User: The target is an HTH hxlR-type domain-containing protein from Gammaproteobacteria.

Target sequence: MAKQEALRTSECPVARTVELIGERWCLMIIREAFDDVRRFSDFQKNLGLAKNILASRLKLLVEVGVLESCPASDGSAYKEYLLTERGRAVFPIVVAMRQWGERYLFEKGEIHSVLLDNTNGEPLPELAVYSARGERLDPADCHRQRVIAGNRADQASSILK

Starting binder: MRELSPDGRRILARVRELRRAYGRRFTQEEANAVFQAIDARGFDLDNLDAEEIIAIDEFMKAN

The predicted pose of the binder on its target:
């Protein structure tokens, strides 16, 4: 409890992201949602997890604003779980996970699913990190600047009661 | 327990009958099997909010 709440308020954006969507089944649900899976039964069929676990993860994703629960667009009684704007913005993260897995987690000759560009039918090009001048950056070209201890938190606390 | 939808109330009523006949709280594995049986009988879990499914699951496992 306390450790997970600290991640949600961490000054590290990666820590906050992991707290919201980093759970195994949350990530898999988000990936299914990008394939237009919307119904509880279809998530369950595709992922094969127990219904209570699926319900728990769907509830969490709605609570954190990645999915929203809506009545079906055809007026039926069933619920649809749709990606929000925040949820759709996870797409590059899912693509990066796919490309890393393709490169490192399959044996030579092992078949895997592919993600294709609908406009031309081709696999997506490799994601890369670029400078403002268009130069490709490697990790050695970057560093993380930490927040100076006490500065941001103390200022926010002083301003608010 | 949160207010249930009509479908949620019907499913909970059936689950109460099953638990009463069973005579003790369900393990997680047993609760999973009950959900499978509910699906097989044509009750559509797609009509329930995730919170309803969670509440029914918790009811089956509670003392």
């Amino acid at each position: 409890m306390a450790k997970q709440e600290a991640l949600r308020t961490s000054e590290c954006p990666v820590a906050r992201t992991v707290e919201l969507i980093g759970e195994r089944w949350c990530l898999m649900i988000i990936r299914e949602a990008f394939d237009d899976v919307r119904r509880f039964s279809d998530f369950q069929k595709n992922l094969g997890l127990a219904k209570n676990i699926l319900a728990s993860r769907l509830k969490l994703l709605v609570e954190v604003g990645v999915l929203e629960s809506c009545p079906a667009s055809d007026g039926s009684a069933y619920k649809e779980y749709l990606l929000t704007e925040r949820g759709r913005a996870v797409f590059p993260i899912v693509v990066a996970m796919r490309q890393w897995g393709e490169r490192y987690l399959f044996e030579k000759g092992e078949i895997h699913s592919v993600l294709l560009d609908n406009t031309n039918g081709e696999p997506l090009p490799e994601l890369a990190v670029y400078s403002a001048r268009g130069e490709r950056l490697d990790p050695a070209d970057c560093h993380r600047q930490r927040v100076i201890a006490g500065n941001r938190a103390d200022q926010a606390s002083s301003i608010l009661k | 327990m949160r207010e249930l939808s009509p479908d949620g109330r019907r499913i909970l009523a059936r689950v109460r009958e099953l638990r009463r006949a069973y005579g003790r709280r369900f393990t997680q594995e047993e609760a999973n099997a009950v959900f499978q049986a509910i699906d097989a009988r044509g009750f559509d879990l797609d009509n329930l909010d995730a919170e309803e499914i969670i509440a029914i699951d918790e009811f089956m496992k509670a003392n």

Expert: Every structure and binding outcome here is predicted, not measured.

User: What happens with Gln28 to Leu, in the binder's second helix?

Expert: Gln28 hydrogen-bonds to target Asn52. The mutant is predicted to bind more weakly than the start. It has no reliable pose, but leucine's side chain cannot form hydrogen bonds, which may explain the loss.

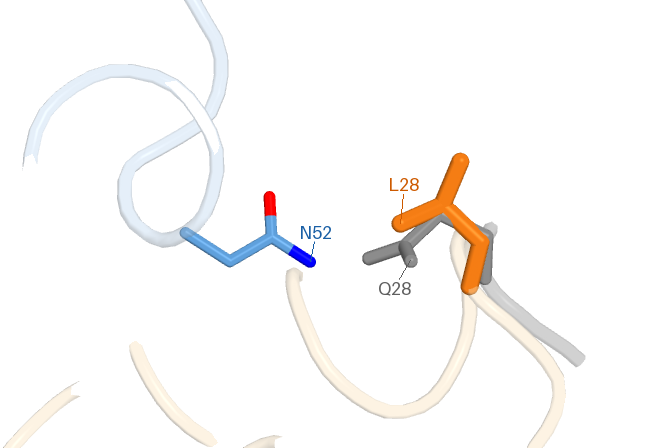
Gln28 to Leu beside target Asn52, with the old side chain gray, the new one orange and target residues blue. Dashes in these pictures mark polar contacts in a single prediction; only those that persist from model to model count as bonds in the text.

User: What about binder Ala50 to Asp?

Expert: This third-helix alanine sits against target Ala55 and Lys59, and its backbone hydrogen-bonds to target Tyr81. Predicted binding is weaker. The new contacts are uncertain, though a larger, charged group probably fits poorly in so close a space.

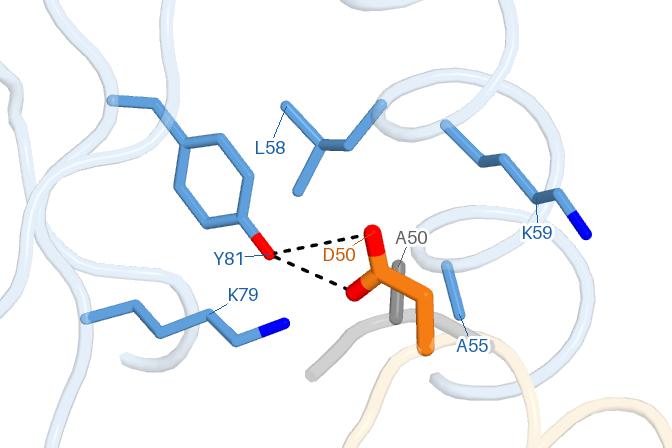
Binder Ala50 to Asp among target Ala55, Leu58, Lys59, Lys79 and Tyr81.

User: And Phe35 to Gly together with Glu51 to Asp?

Expert: Phe35, in the second helix, rests on target Lys51. Glu51, in the third, touches target Lys59 and lies near the like charge of target Glu63. The modelled interaction gets weaker, with no dependable pose. Glycine removes the ring and may loosen the helix, while aspartate shortens the reach, so either edit could be responsible.

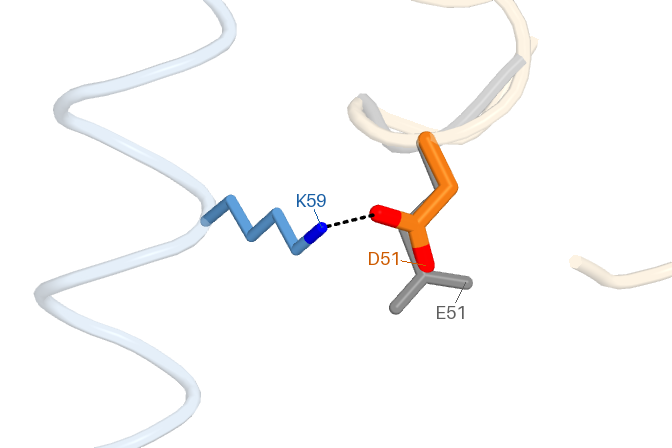
Glu51 to Asp beside target Lys59.

User: In the binder's loop between those helices, how do Asn47 to Gly and Leu48 to Glu fare?

Expert: Asn47 touches target Ala77 and hydrogen-bonds to the backbone of target Tyr78, while Leu48 only grazes target Lys79 and Tyr81. This mutant is predicted to bind more weakly, and its placement is unclear. A floppier loop or the added charge could be the cause.

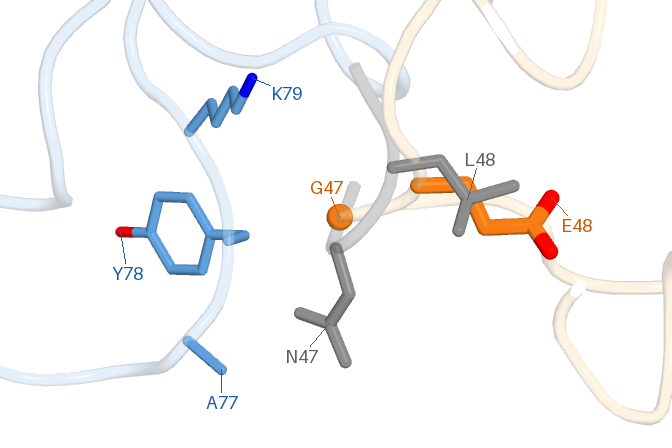
Asn47 to Gly and Leu48 to Glu near target Ala77, Tyr78 and Lys79.

User: What does Leu45 to Ile do in the same loop?

Expert: Leu45 lies against target Phe40 and Lys51. Predicted binding is about the same, so the start remains the current lead. Isoleucine keeps both contacts and also touches target Ser41, suggesting that a nonpolar side chain of equal size does the same job.

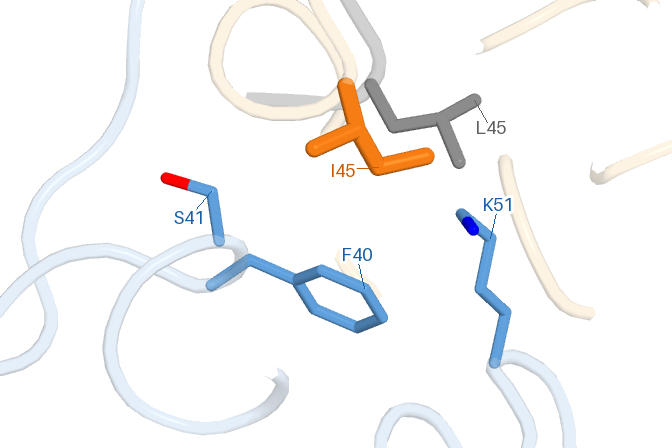
Leu45 to Ile with target Phe40, Ser41 and Lys51.

User: How about Asn32 to Tyr?

Expert: From the binder's second helix, Asn32 just brushes target Ala50 and Asn52. With tyrosine, the modelled interaction gets weaker. No trustworthy pose shows why, but the large ring may crowd this edge of the site.

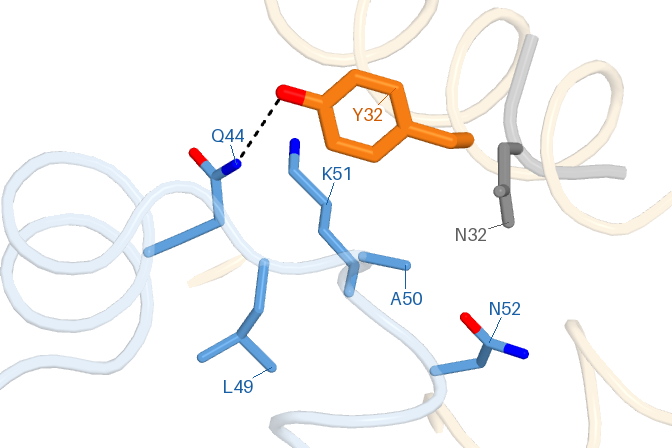
Asn32 to Tyr near target Gln44, Leu49, Ala50, Lys51 and Asn52.

User: What about Asn47 to Val?

Expert: Asn47 is the loop residue that meets target Ala77 and bonds to the backbone of target Tyr78. The mutant is predicted to bind more tightly and becomes the current lead. Valine nestles against both residues, and binder Asp44 gains a hydrogen bond and packing with target Tyr78. Nonpolar contact seems to suit this patch better than the amide's bond.

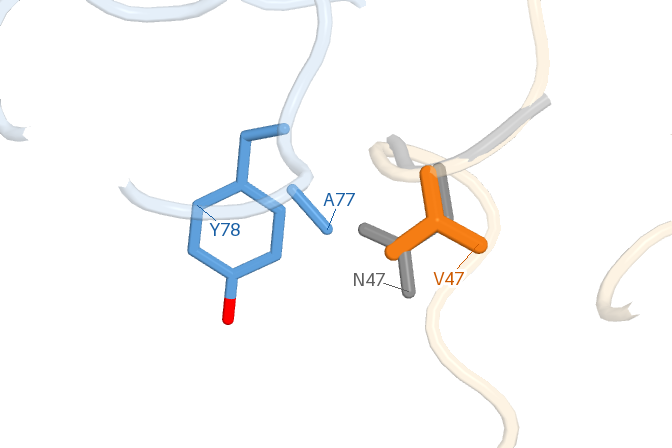
Asn47 to Val beside target Ala77 and Tyr78.

User: With Val47 in place, what does binder Ile53 to Trp do?

Expert: This third-helix isoleucine contacts target Phe40 and Ala55. Predicted binding is much weaker, and no convincing pose emerges. Tryptophan is also hydrophobic, so its bulk is the likely problem.

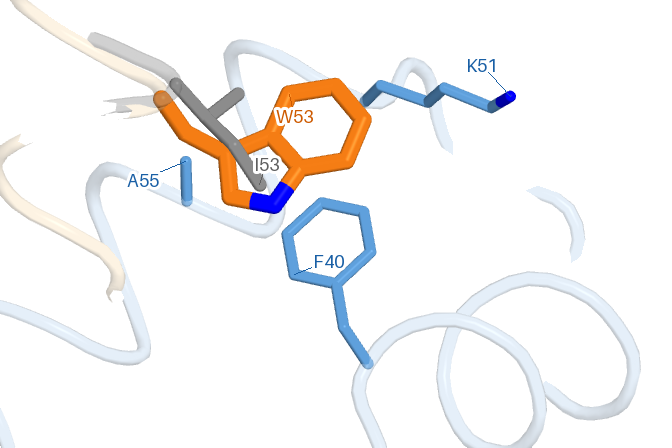
Binder Ile53 to Trp near target Phe40, Lys51 and Ala55.

User: And Asn32 to Tyr combined with Asp46 to Glu?

Expert: Asn32 skims target Ala50 and Asn52. In the binder's loop, Asp46 touches target Arg39, Ser41 and Tyr78. It hydrogen-bonds to the target's Ser41 side chain and Phe40 and Ser41 backbone, and its own backbone pairs with that of target Lys79. The mutant is predicted to bind far more weakly, with its contacts unresolved. Tyr32 is already unfavorable alone in the starting binder, and the longer glutamate may also disturb this network.

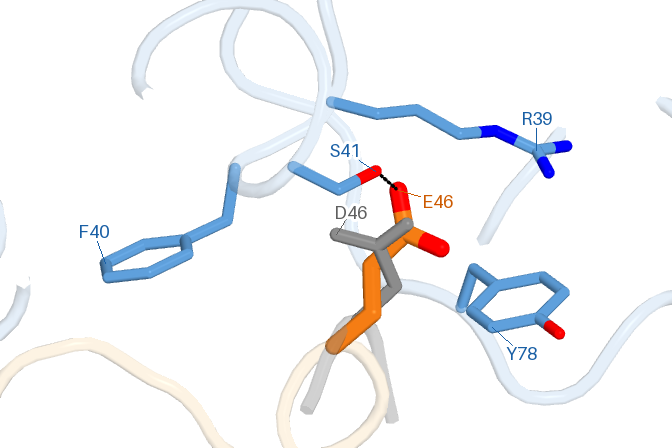
Asp46 to Glu among target Arg39, Phe40, Ser41 and Tyr78.

User: What comes of Asp57 to Met?

Expert: Asp57, in the binder's third helix, leans on target Asn52. The modelled interaction is essentially unchanged, and the current lead keeps aspartate. Methionine still touches Asn52. Elsewhere, binder Phe35 and Gln36 gain contacts while binder Gln28, Asp44 and Ile54 lose some, and these shifts may cancel.

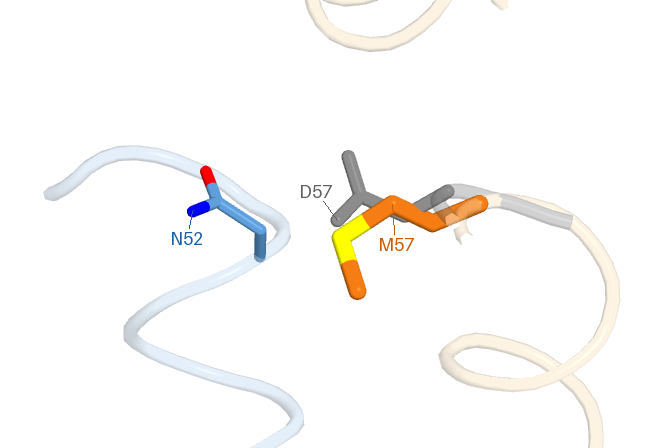
Asp57 to Met beside target Asn52.

User: How do Phe35 to Tyr and Asp46 to Tyr fare together?

Expert: Phe35 lies on target Lys51, and Asp46 holds the hydrogen bonds around target Phe40 and Ser41. Predicted binding is far weaker, without a credible pose. An aromatic ring is unlikely to reproduce aspartate's compact bonding, although the edit at position 35 may contribute.

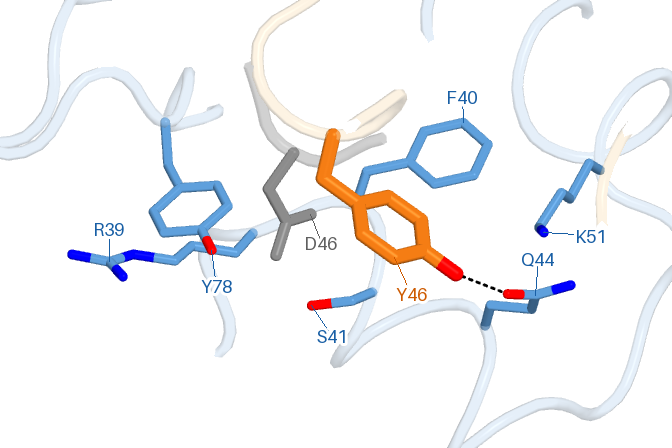
Asp46 to Tyr with target Arg39, Phe40, Ser41, Gln44, Lys51 and Tyr78.

User: What about Leu4 to Phe with Val47 to Gly?

Expert: Leu4, near the binder's N-terminus, has no consistent target contact, while Val47 sits on target Ala77 and Tyr78. The modelled interaction gets weaker, and the bound arrangement is uncertain. Losing valine's packing is a plausible cause, but this pair does not isolate it.

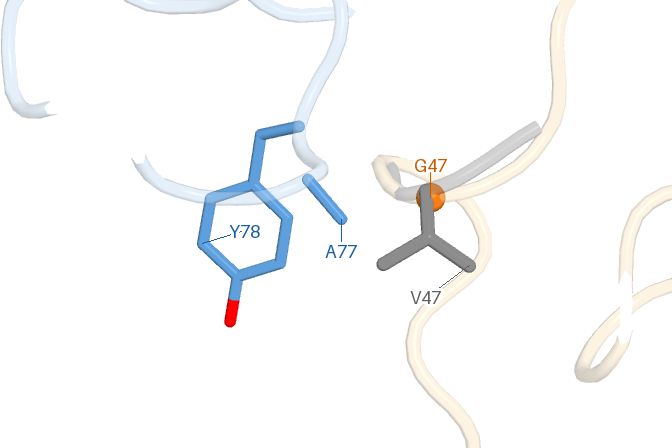
Val47 to Gly beside target Ala77 and Tyr78.

User: What happens with Asp39 to Glu?

Expert: Asp39, in the binder's second helix, forms a salt bridge with target Lys51. This mutant is predicted to bind much more tightly, so Glu39 joins Val47 in the current lead. Glutamate keeps the bridge and adds packing against the lysine. Its extra methylene probably lets the charges meet more comfortably, though that modest change only partly explains so large a gain.

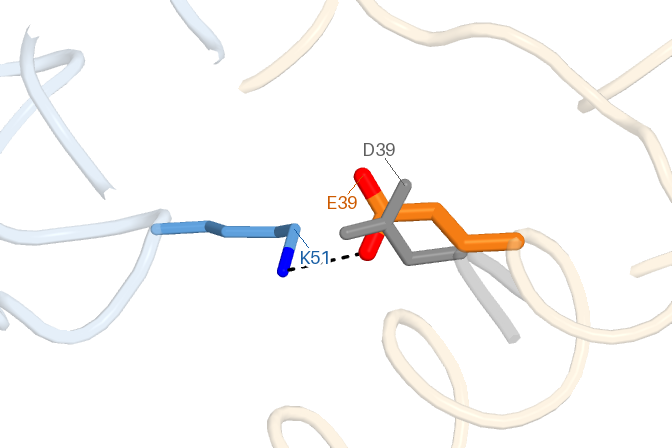
Asp39 to Glu beside target Lys51.

User: And Arg41 to Glu with Ile54 to Val?

Expert: Binder Arg41, in the second helix, makes no lasting target contact. Ile54, in the third, touches target Ala55 and Lys59. Predicted binding is stronger, and both edits enter the current lead. Val54 keeps those partners, and Glu41 stays off the interface.

The backbone of binder Gln28 now bonds to target Asn52, and binder Asn32 touches target Ala50 and bonds to the backbone of target Lys51. Binder Glu51 is no longer close to target Glu63, while binder Asp44 lets go of target Tyr78. The binder may be settling differently, but neither edit can take the credit alone.

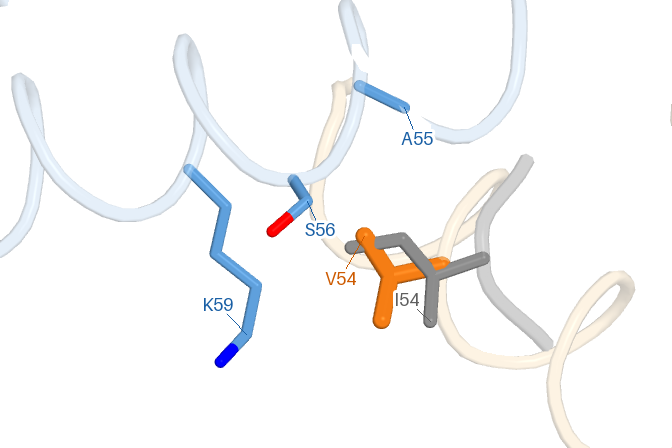
Ile54 to Val near target Ala55, Ser56 and Lys59.

User: What does Asp46 to Glu do by itself?

Expert: In the current lead, Asp46 bonds to target Ser41 and the target backbone at Phe40, Ser41 and Lys79, and touches target Tyr78. The mutant is predicted to bind more weakly. Glutamate keeps a bond to Ser41 and gains a salt bridge with target Arg39, but the backbone bonds disappear, and binder Phe35, Leu45 and Val47 lose packing. Exact fit appears to matter more here than an added charge pair.

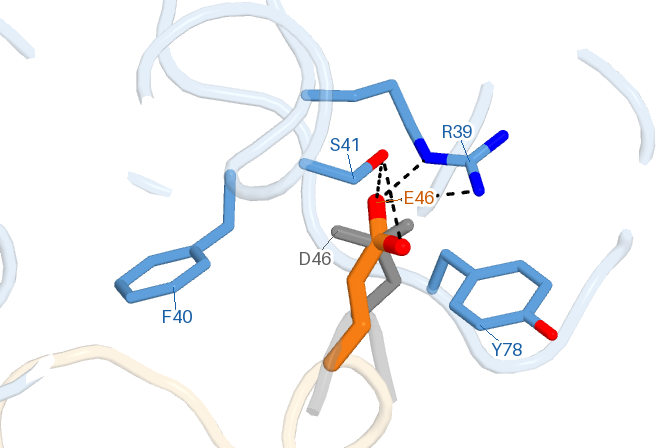
Asp46 to Glu with target Arg39, Phe40, Ser41 and Tyr78.

User: How about Glu51 to Ile plus Asp57 to Arg?

Expert: Glu51 rests against target Lys59, and Asp57 now both touches and hydrogen-bonds to target Asn52. The modelled interaction gets much weaker, leaving no reliable pose. Removing two acids and adding a bulky positive residue may suit this lysine-bearing surface poorly, though each edit's share is unknown.

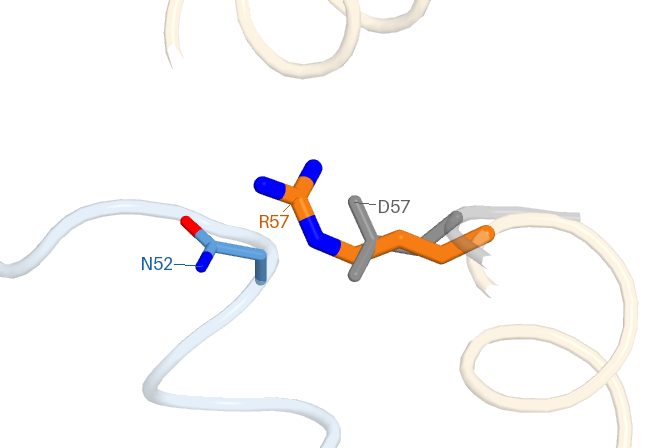
Asp57 to Arg beside target Asn52.

User: What about Ile11 to Val with Leu45 to Val?

Expert: Ile11, in the binder's first helix, has no regular target contact, while Leu45 spans target Phe40 and Lys51. Predicted binding is weaker. Val11 remains off the interface, and Val45 keeps Lys51 but loses Phe40, although binder Asp44 regains target Tyr78. Valine may be too short where leucine and isoleucine both reach, but an effect of Val11 on the fold cannot be excluded.

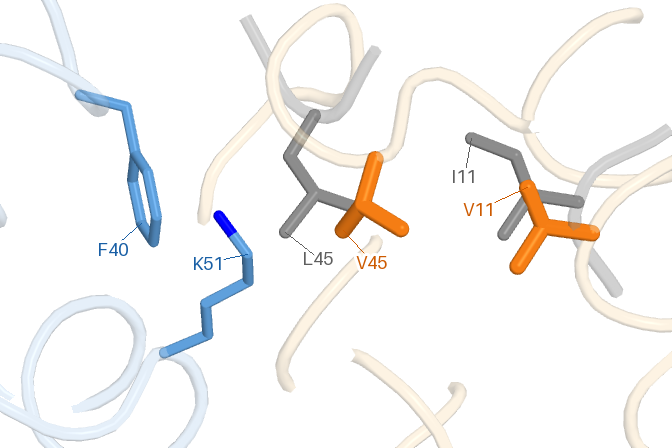
The Leu45 to Val and Ile11 to Val mutant, with target Phe40 and Lys51.

User: Which design comes out best overall?

Expert: The current lead, carrying Asp39 to Glu, Arg41 to Glu, Asn47 to Val and Ile54 to Val, is predicted to bind far more tightly than the start.

Final binder: MRELSPDGRRILARVRELRRAYGRRFTQEEANAVFQAIEAEGFDLDVLDAEEIVAIDEFMKAN

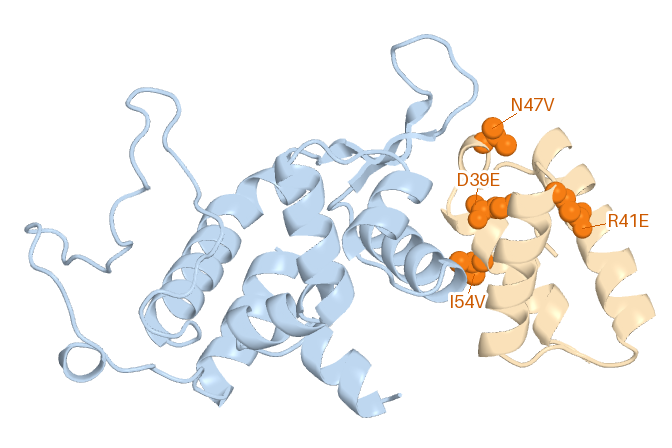
The whole final complex, with the target pale blue, the binder pale orange and side chains that differ from the start as orange spheres.

User: What does this target want from a binder?

Expert: The predictions favor acids of particular lengths: glutamate at binder position 39 to pair with target Lys51, and aspartate at 46 to bond with the target backbone at Phe40 and Ser41. Around these they favor moderate nonpolar side chains, with leucine or isoleucine at 45 against target Phe40, valine at 47 against target Ala77 and Tyr78, and binder Ala50, Ile53 and Val54 around target Ala55. Binder Phe35 and Glu51 rest on target Lys51 and Lys59, respectively. The binder's polar Gln28, Asn32 and Asp57 bond around target Asn52, although methionine is tolerated at 57.

In the binder, the predictions disfavor large rings at 32 and 53, aspartate at 50, leucine at 28 and a longer side chain at 46. Paired edits also argue, less firmly, against glycine at 35 or 47, valine at 45, and exchanging the acids at 51 and 57 for isoleucine and arginine.